Our target is a HEAT repeat domain-containing protein from Myxococcota, possibly just one domain of it: MAEHLRYEPIDPLSWDEVEERVATGGPDLHKVPIAVSLYADDPARALELLLTLATHEDGTVRGNALLGFGHLARRFRALPRERVDPLLQAGLSDPHPHVRRQAHYGLADVDHFAPH

Our starting design is a minibinder of 64 residues: MSVSEYLEIIIEDFREFVKENGLDEEEAEEVLESFREKSENEEEYLSKLLDYFYALAIQVFEAQ

Backbone model:
């Protein structure tokens, strides 16, 4: 029958933890763009990290970076759209289905919260 | 697009996600009602739902 909703919030990470996970990789790297975009206190530093991760070889990492643009837009109500939009548009046709989904929601949030 | 219009879209996307992934639809409606009751306005409701929905989606995909 139907499964219960199993919700576990994404925990914040310190910048030292973020840098360590990016440097070493590993099974939880896909959570880094989410944690940074939801919680980081430095929007410029967060943005630069997401821009870097948005082209990562692992589709779960790059897709979550694209969703992260939406999180930053929601929090800060502004983004440099000229830098972000090409990545979101490319993500909509990405061969990885997770990337396509995250690009869809990321672009929707960016358009709503940080419109041109 | 207004907050109300975007919120309505996100609610429907959340409901469709729950159904498509075999999750408990009654429980999902309880979550929506809880966020509505806990929120002072639709912007707050939208923010809570986006956080919940996107985190839930990641966890569902990890479990598959």
């Amino acid at each position: 029958m139907a499964e219960h909703l199993r919700y576990e919030p994404i925990d914040p990470l310190s910048w030292d933890e973020v840098e360590e996970r990016v440097a070493t990789g590993g099974p939880d790297l896909h959570k880094v763009p989410i944690a940074v975009s939801l919680y980081a206190d430095d929007p410029a530093r967060a943005l630069e990290l997401l821009l870097t991760l948005a082209t990562h070889e692992d589709g779960t990492v790059r897709g979550n970076a694209l969703l992260g643009f939406g999180h930053l837009a929601r929090r800060f109500r502004a983004l440099p759209r000229e830098r972000v939009d090409p990545l979101l548009q490319a993500g909509l046709s990405d061969p990885h289905p997770h990337v396509r989904r995250q690009a869809h929601y990321g672009l929707a949030d960016v358009d709503h919260f940080a419109p041109h | 697009m207004s907050v109300s219009e975007y919120l309505e879209i996100i609610i429907e996307d959340f409901r469709e996600f729950v159904k498509e992934n075999g999750l408990d639809e009654e429980e999902a409606e309880e979550v929506l009602e809880s966020f509505r009751e806990k929120s002072e306005n639709e912007e707050e409701y939208l923010s809570k739902l986006l956080d919940y929905f996107y985190a839930l989606a990641i966890q569902v995909f990890e479990a598959q």

The site has two parts. Near the target's N-terminus runs a loop that includes Glu3, Leu5, Tyr7 and Glu8. The rest is mostly helical, presenting residues such as His30, Arg74, Tyr105, Asp109 and Phe113. The binder meets it mainly with its third helix, helped by the first two helices and the loop between them.

Every structure and outcome here is a computed view of the interface, with no laboratory measurement behind it. Each candidate carries one mutation in the binder and is compared with the parent sequence, the best design up to that point.

Following Q59L, the complex shows greatly impaired predicted binding. Gln59, in the binder's third helix, lies against the target's Tyr7 and Glu8 and hydrogen-bonds to the Glu8 backbone. Leucine's side chain cannot form that bond, but the candidate has no reliable placement on the target, so we cannot inspect its contacts.

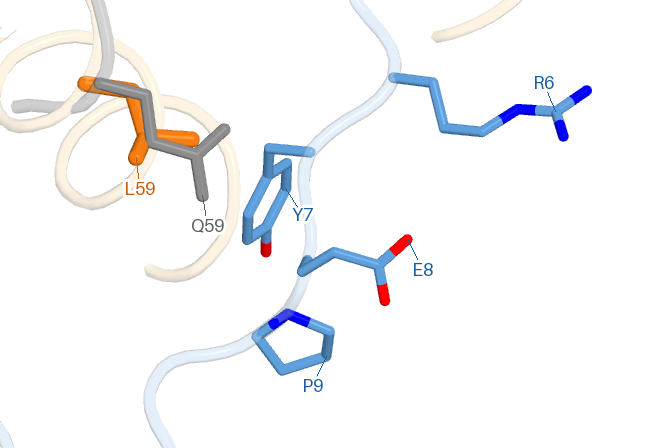
Q59L beside target Arg6, Tyr7, Glu8 and Pro9, with the old side chain gray, the new one orange and the target's residues blue. Here and below, any dashes link polar atoms that lie close in one sampled model; the text follows the consensus of the predictions, so the two can differ.

When we assess L23M, the binder is predicted to perform like the parent sequence. This loop residue rests on the target's Glu3 as leucine and on Leu5 as methionine. Trading one hydrophobic side chain and one neighbor for another seems an even exchange, and we keep leucine.

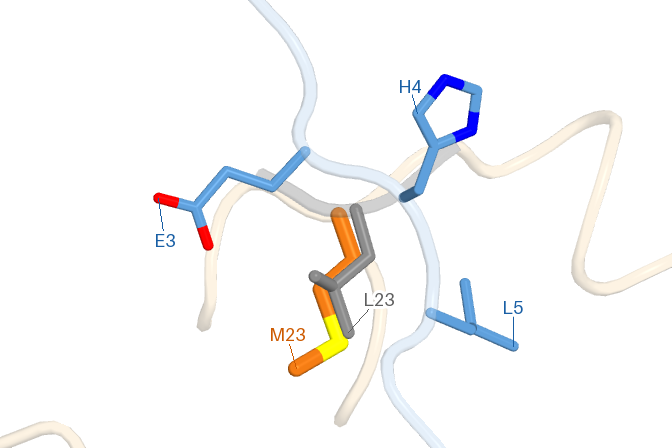
L23M with target Glu3, His4 and Leu5.

For binding to the target, Q59K is predicted to be very harmful. Lysine can donate hydrogen bonds and might seem a match for the target's acidic Glu8. Yet the modelled complex is again too uncertain to read, which suggests that being long and polar is not enough to replace glutamine.

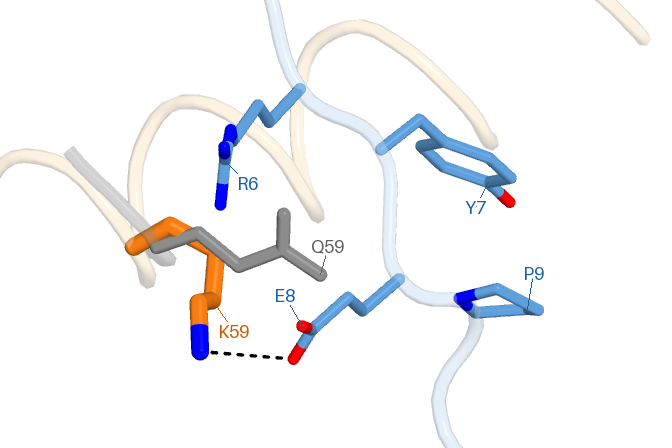
Q59K alongside target Arg6, Tyr7, Glu8 and Pro9.

With A55T, predicted binding improves. Alanine in the third helix touches only the target's Tyr7, while threonine also reaches Ile10, plausibly filling spare room with its small branched side chain. Elsewhere, binder Leu23 picks up target Leu5 and binder Leu50 picks up target Asp109. The binder also gives up Tyr6's packing on Asp109, Tyr52's on Leu5, and a bond from the Ser47 backbone to Arg74. A55T joins the parent sequence.

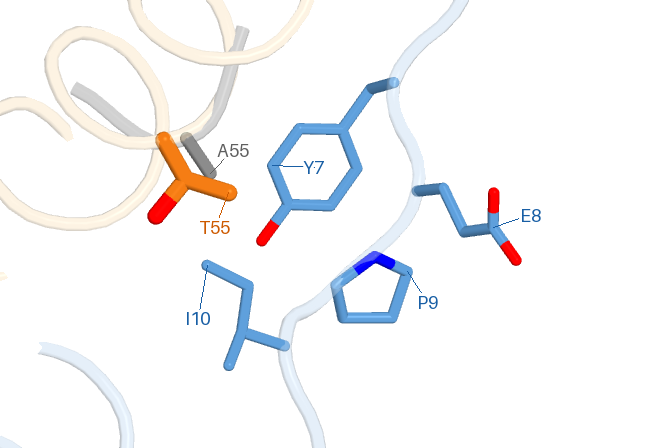
A55T near target Tyr7, Glu8, Pro9 and Ile10.

Following E62M, the complex shows improved computed binding. Near the end of the third helix, glutamate hydrogen-bonds to the target's His30, whereas methionine lies against both His30 and Thr60. This patch appears to favor flexible nonpolar packing over a charged group that is costly to strip of water. We carry E62M forward.

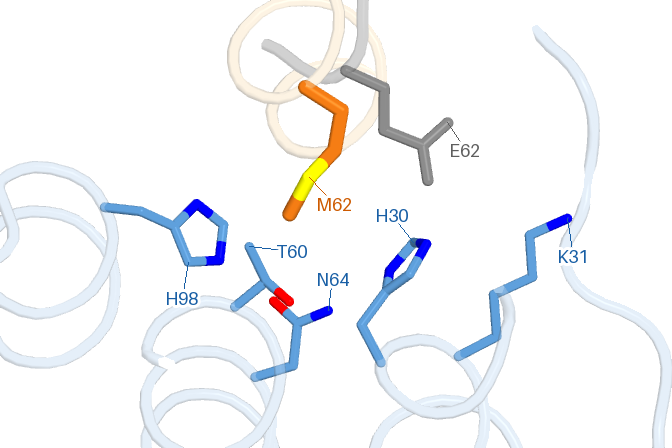
E62M among target His30, Lys31, Thr60, Asn64 and His98.

Assessing S47Y, we find a binder predicted to fall far short of the parent sequence. Serine, in the third helix, hydrogen-bonds to the target's Arg74. Tyrosine instead presses on Arg74 and Phe113 and bonds to Arg77, while binder Leu50 loses target Asp109. Despite its new contacts, the ring may be too bulky here.

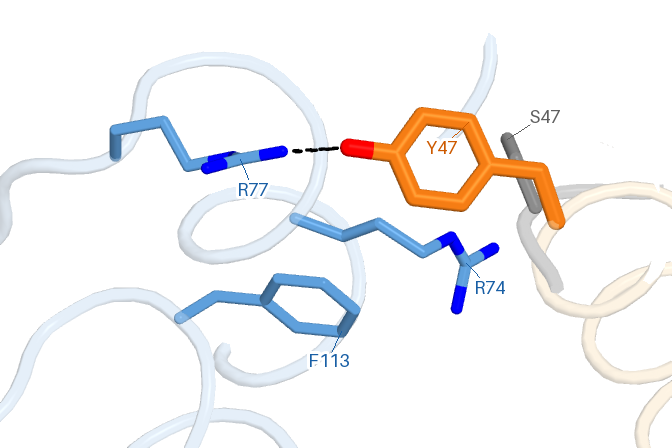
S47Y with target Arg74, Arg77 and Phe113.

For binding to the target, Q59H is expected to be severely detrimental. Histidine keeps the packing on target Tyr7 and Glu8 and even the bond to the Glu8 backbone. Binder Tyr52 gains a bond to the target's Leu5 backbone, and binder Leu50 slips off Asp109. These contacts do not explain so large a drop, but together with leucine and lysine, the result suggests a need for glutamine's particular shape and amide group.

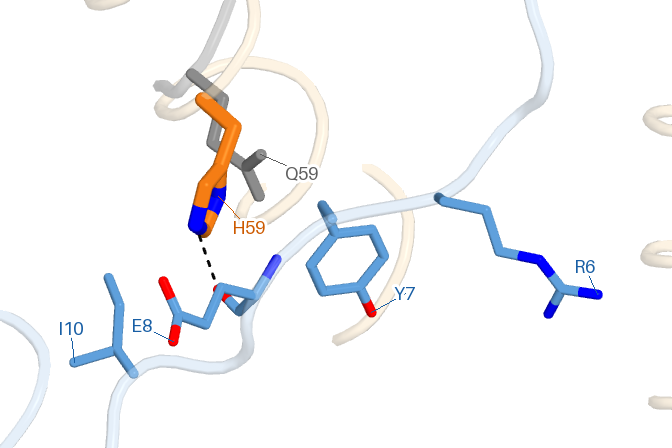
Q59H next to target Arg6, Tyr7, Glu8 and Ile10.

With I10K, modelled binding improves. Isoleucine, in the binder's first helix, has no consistent contact with the target, and lysine only grazes target Tyr105. The benefit may be indirect: binder Tyr54 recovers the packing and hydrogen bond it had with target Asp109 in the starting design, although binder Leu50 loses that residue. The parent sequence now carries A55T/E62M/I10K.

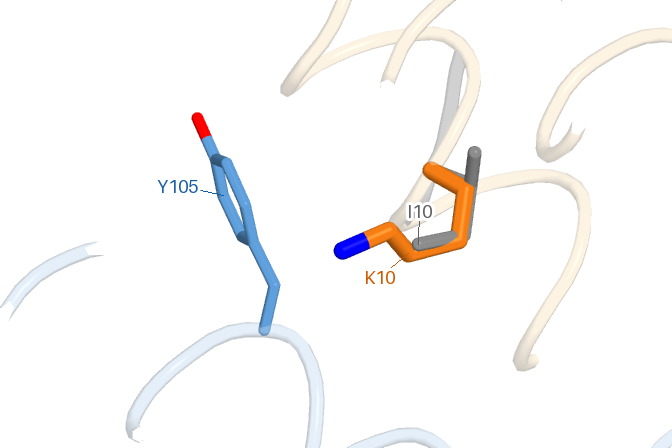
I10K and target Tyr105.

Following L46A, the complex shows sharply impaired predicted binding. Leucine in the third helix sits against the target's Phe113, and alanine is too short to hold any contact. Covering that aromatic ring with a sizable hydrophobic side chain appears to matter a great deal.

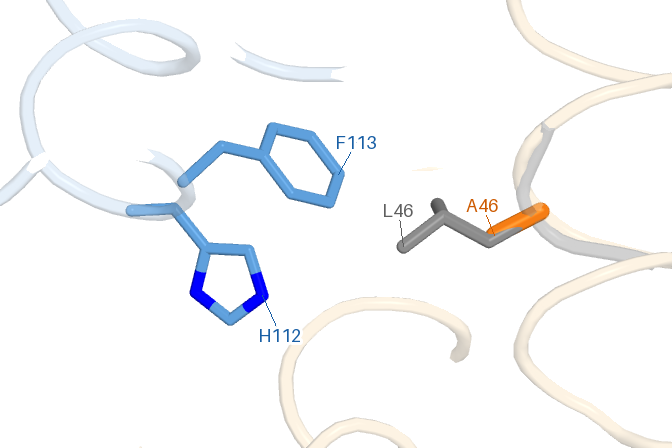
L46A near target His112 and Phe113.

When we assess S47D, the binder is expected to match the parent sequence. Serine's hydrogen bond to target Arg74 becomes a salt bridge, while binder Glu43 loses its own salt bridge to target Arg77. Unlike tyrosine, a small polar residue seems to fit, but the charge brings no net gain, so serine stays.

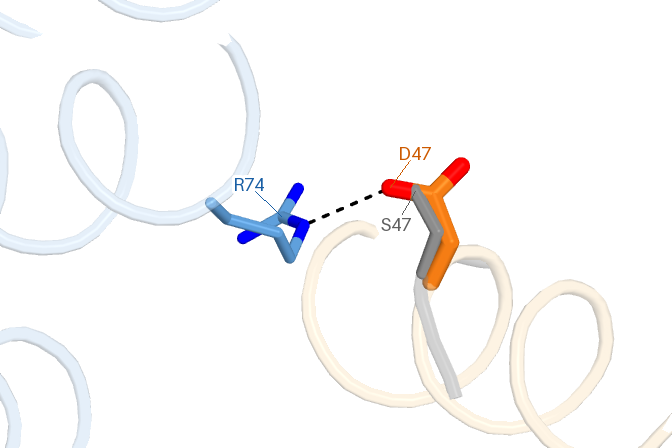
S47D with target Arg74.

For binding to the target, F61Y is predicted to be inconsequential. Either ring, late in the third helix, lies on the target's Arg101. The added hydroxyl finds no partner, so we retain phenylalanine.

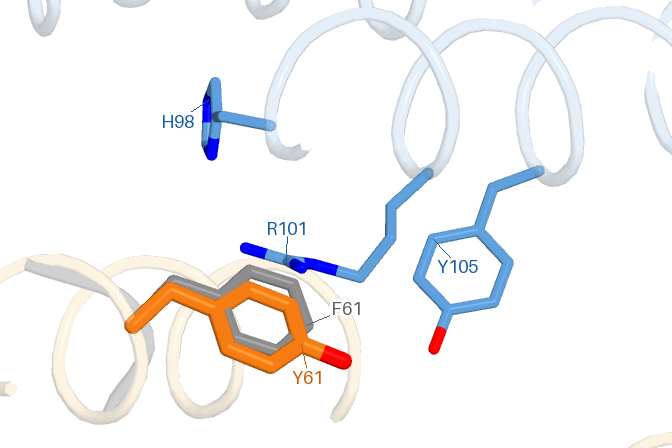
F61Y beside target His98, Arg101 and Tyr105.

With Y52W, predicted binding holds steady. Tyrosine in the third helix contacts the target's Tyr7, and tryptophan extends to Leu5 as well. Binder Leu56 loses its hold on Tyr7, however, perhaps offsetting the gain, and the mutation is not kept.

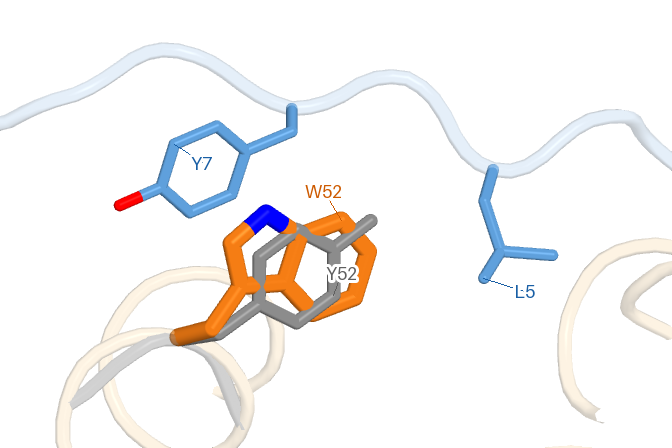
Y52W with target Leu5 and Tyr7.

Following Y52H, the complex shows impaired computed binding. Histidine still touches target Tyr7 and adds a hydrogen bond to the Leu5 backbone. But the binder's loop lets go of target Glu3, losing the backbone bonds from Gly22 and Asp24 and the packing from Leu23. A larger aromatic, tyrosine or tryptophan, may help keep these loops aligned.

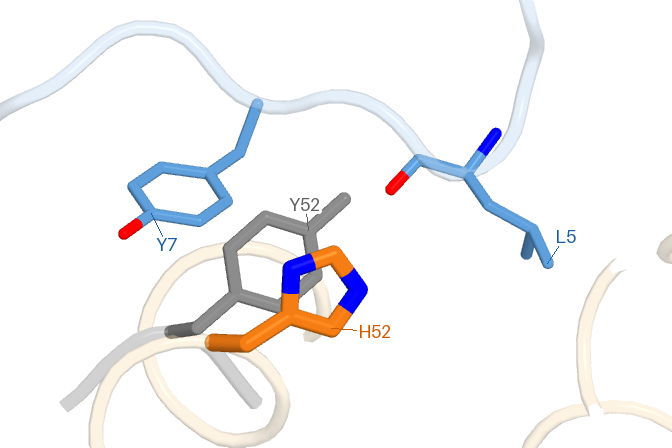
Y52H with target Leu5 and Tyr7.

Assessing E43A, we find predicted binding on a par with the parent sequence. Glutamate, early in the third helix, forms a salt bridge with the target's Arg77, and alanine makes no lasting contact. That pairing seems dispensable, but removing it gains nothing, so Glu43 remains.

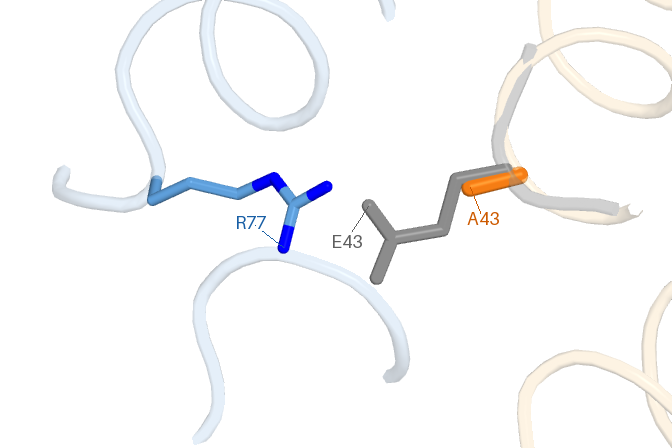
E43A and target Arg77.

For binding to the target, D24A is modelled as neutral. This loop residue bonds to the target's Glu3 backbone to backbone, which alanine does just as aspartate does. The side chain seems to matter little, and we leave the parent sequence as it is.

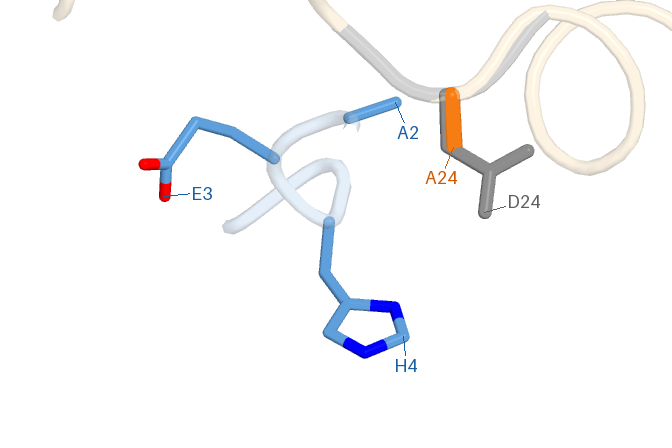
D24A alongside target Ala2, Glu3 and His4.

With V31T, expected binding stays level. Valine in the second helix only brushes the target's Leu5, as does the similarly shaped threonine. So slight a contact probably cannot tell a methyl from a hydroxyl, and valine stays.

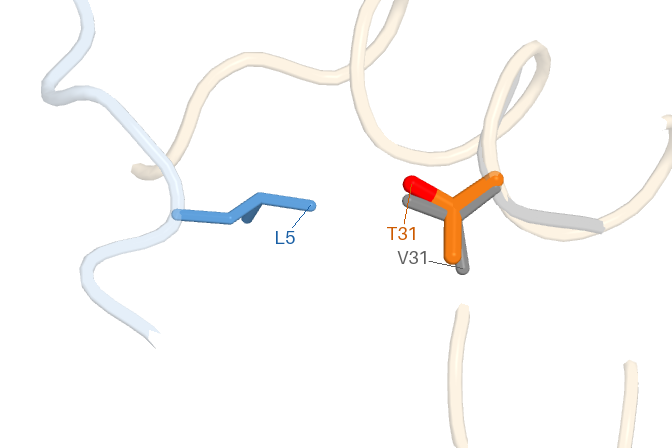
V31T near target Leu5.

Following L23R, the complex shows unchanged predicted binding. Leucine now touches target Glu3 and Leu5. Arginine keeps Glu3 and adds a salt bridge to it, but leaves Leu5, which binder Val18 and Tyr52 take up. As with methionine, the neighborhood seems to adapt without net benefit, so we keep Leu23.

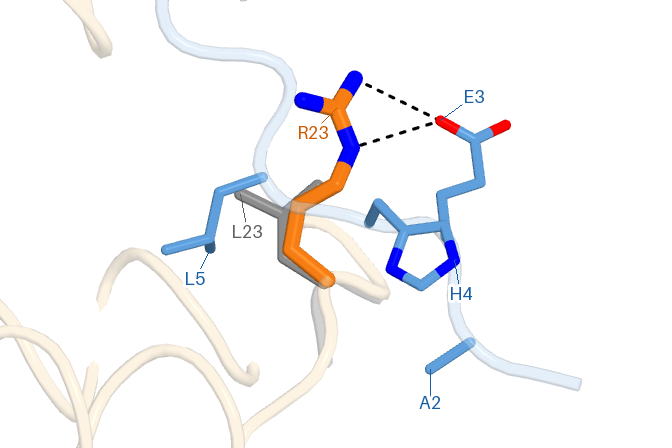
L23R with target Ala2, Glu3, His4 and Leu5.

When we assess Y6Q, the binder is predicted to greatly underperform the parent sequence. From the first helix, tyrosine hydrogen-bonds to the backbone of target Ala108 and Asp109 and to the Asp109 side chain, while resting on His112 and Phe113. Glutamine retains only the His112 contact, presumably lacking the reach and flat surface to do both jobs. Tyr6 stays.

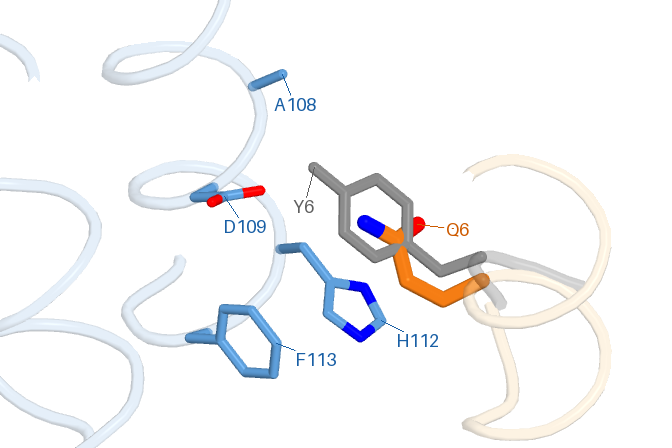
Y6Q among target Ala108, Asp109, His112 and Phe113.

For binding to the target, I9L is predicted to make no real difference. Neither isomer at this first-helix position keeps in contact with the target, and the mutation is not adopted.

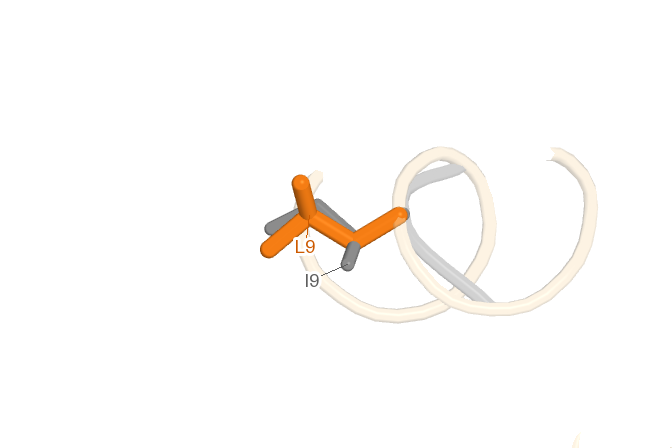
I9L, with no target residue close enough to be drawn.

The best design overall carries A55T/E62M/I10K, with a confidently modelled interface and far better predicted binding than the start: MSVSEYLEIKIEDFREFVKENGLDEEEAEEVLESFREKSENEEEYLSKLLDYFYTLAIQVFMAQ

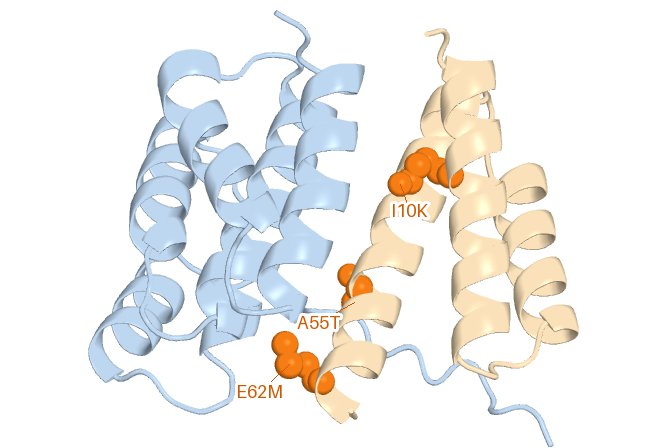
The final complex, with the target pale blue, the binder pale orange and the side chains that differ from the start as orange spheres.

So what does this target want? Along its N-terminal loop, the predictions favor glutamine at binder position 59, which in the final design bonds to the backbone of target Arg6 and Glu8. They also favor threonine over alanine at 55, against target Tyr7 and Ile10, and a large aromatic at 52. The binder's loop pairs with target Glu3 through its backbone, and the side chains tried at 23 and 24 are tolerated.

On the helical surface, the predictions favor tyrosine at binder position 6 for target Asp109 and its neighbors, a sizable hydrophobe such as leucine at 46 for Phe113, and a small polar residue at 47 for Arg74. Methionine suits 62, over target His30 and Thr60. Lysine is preferred to isoleucine at 10, possibly by helping binder Tyr54, itself never mutated, engage target Asp109.

The predictions argue against replacing Gln59 or Tyr6, shrinking Leu46, putting a bulky ring at 47 or placing histidine at 52. And they give little reason to chase salt bridges, since adding one at 23 or 47, or removing one at 43, leaves computed binding about where it was.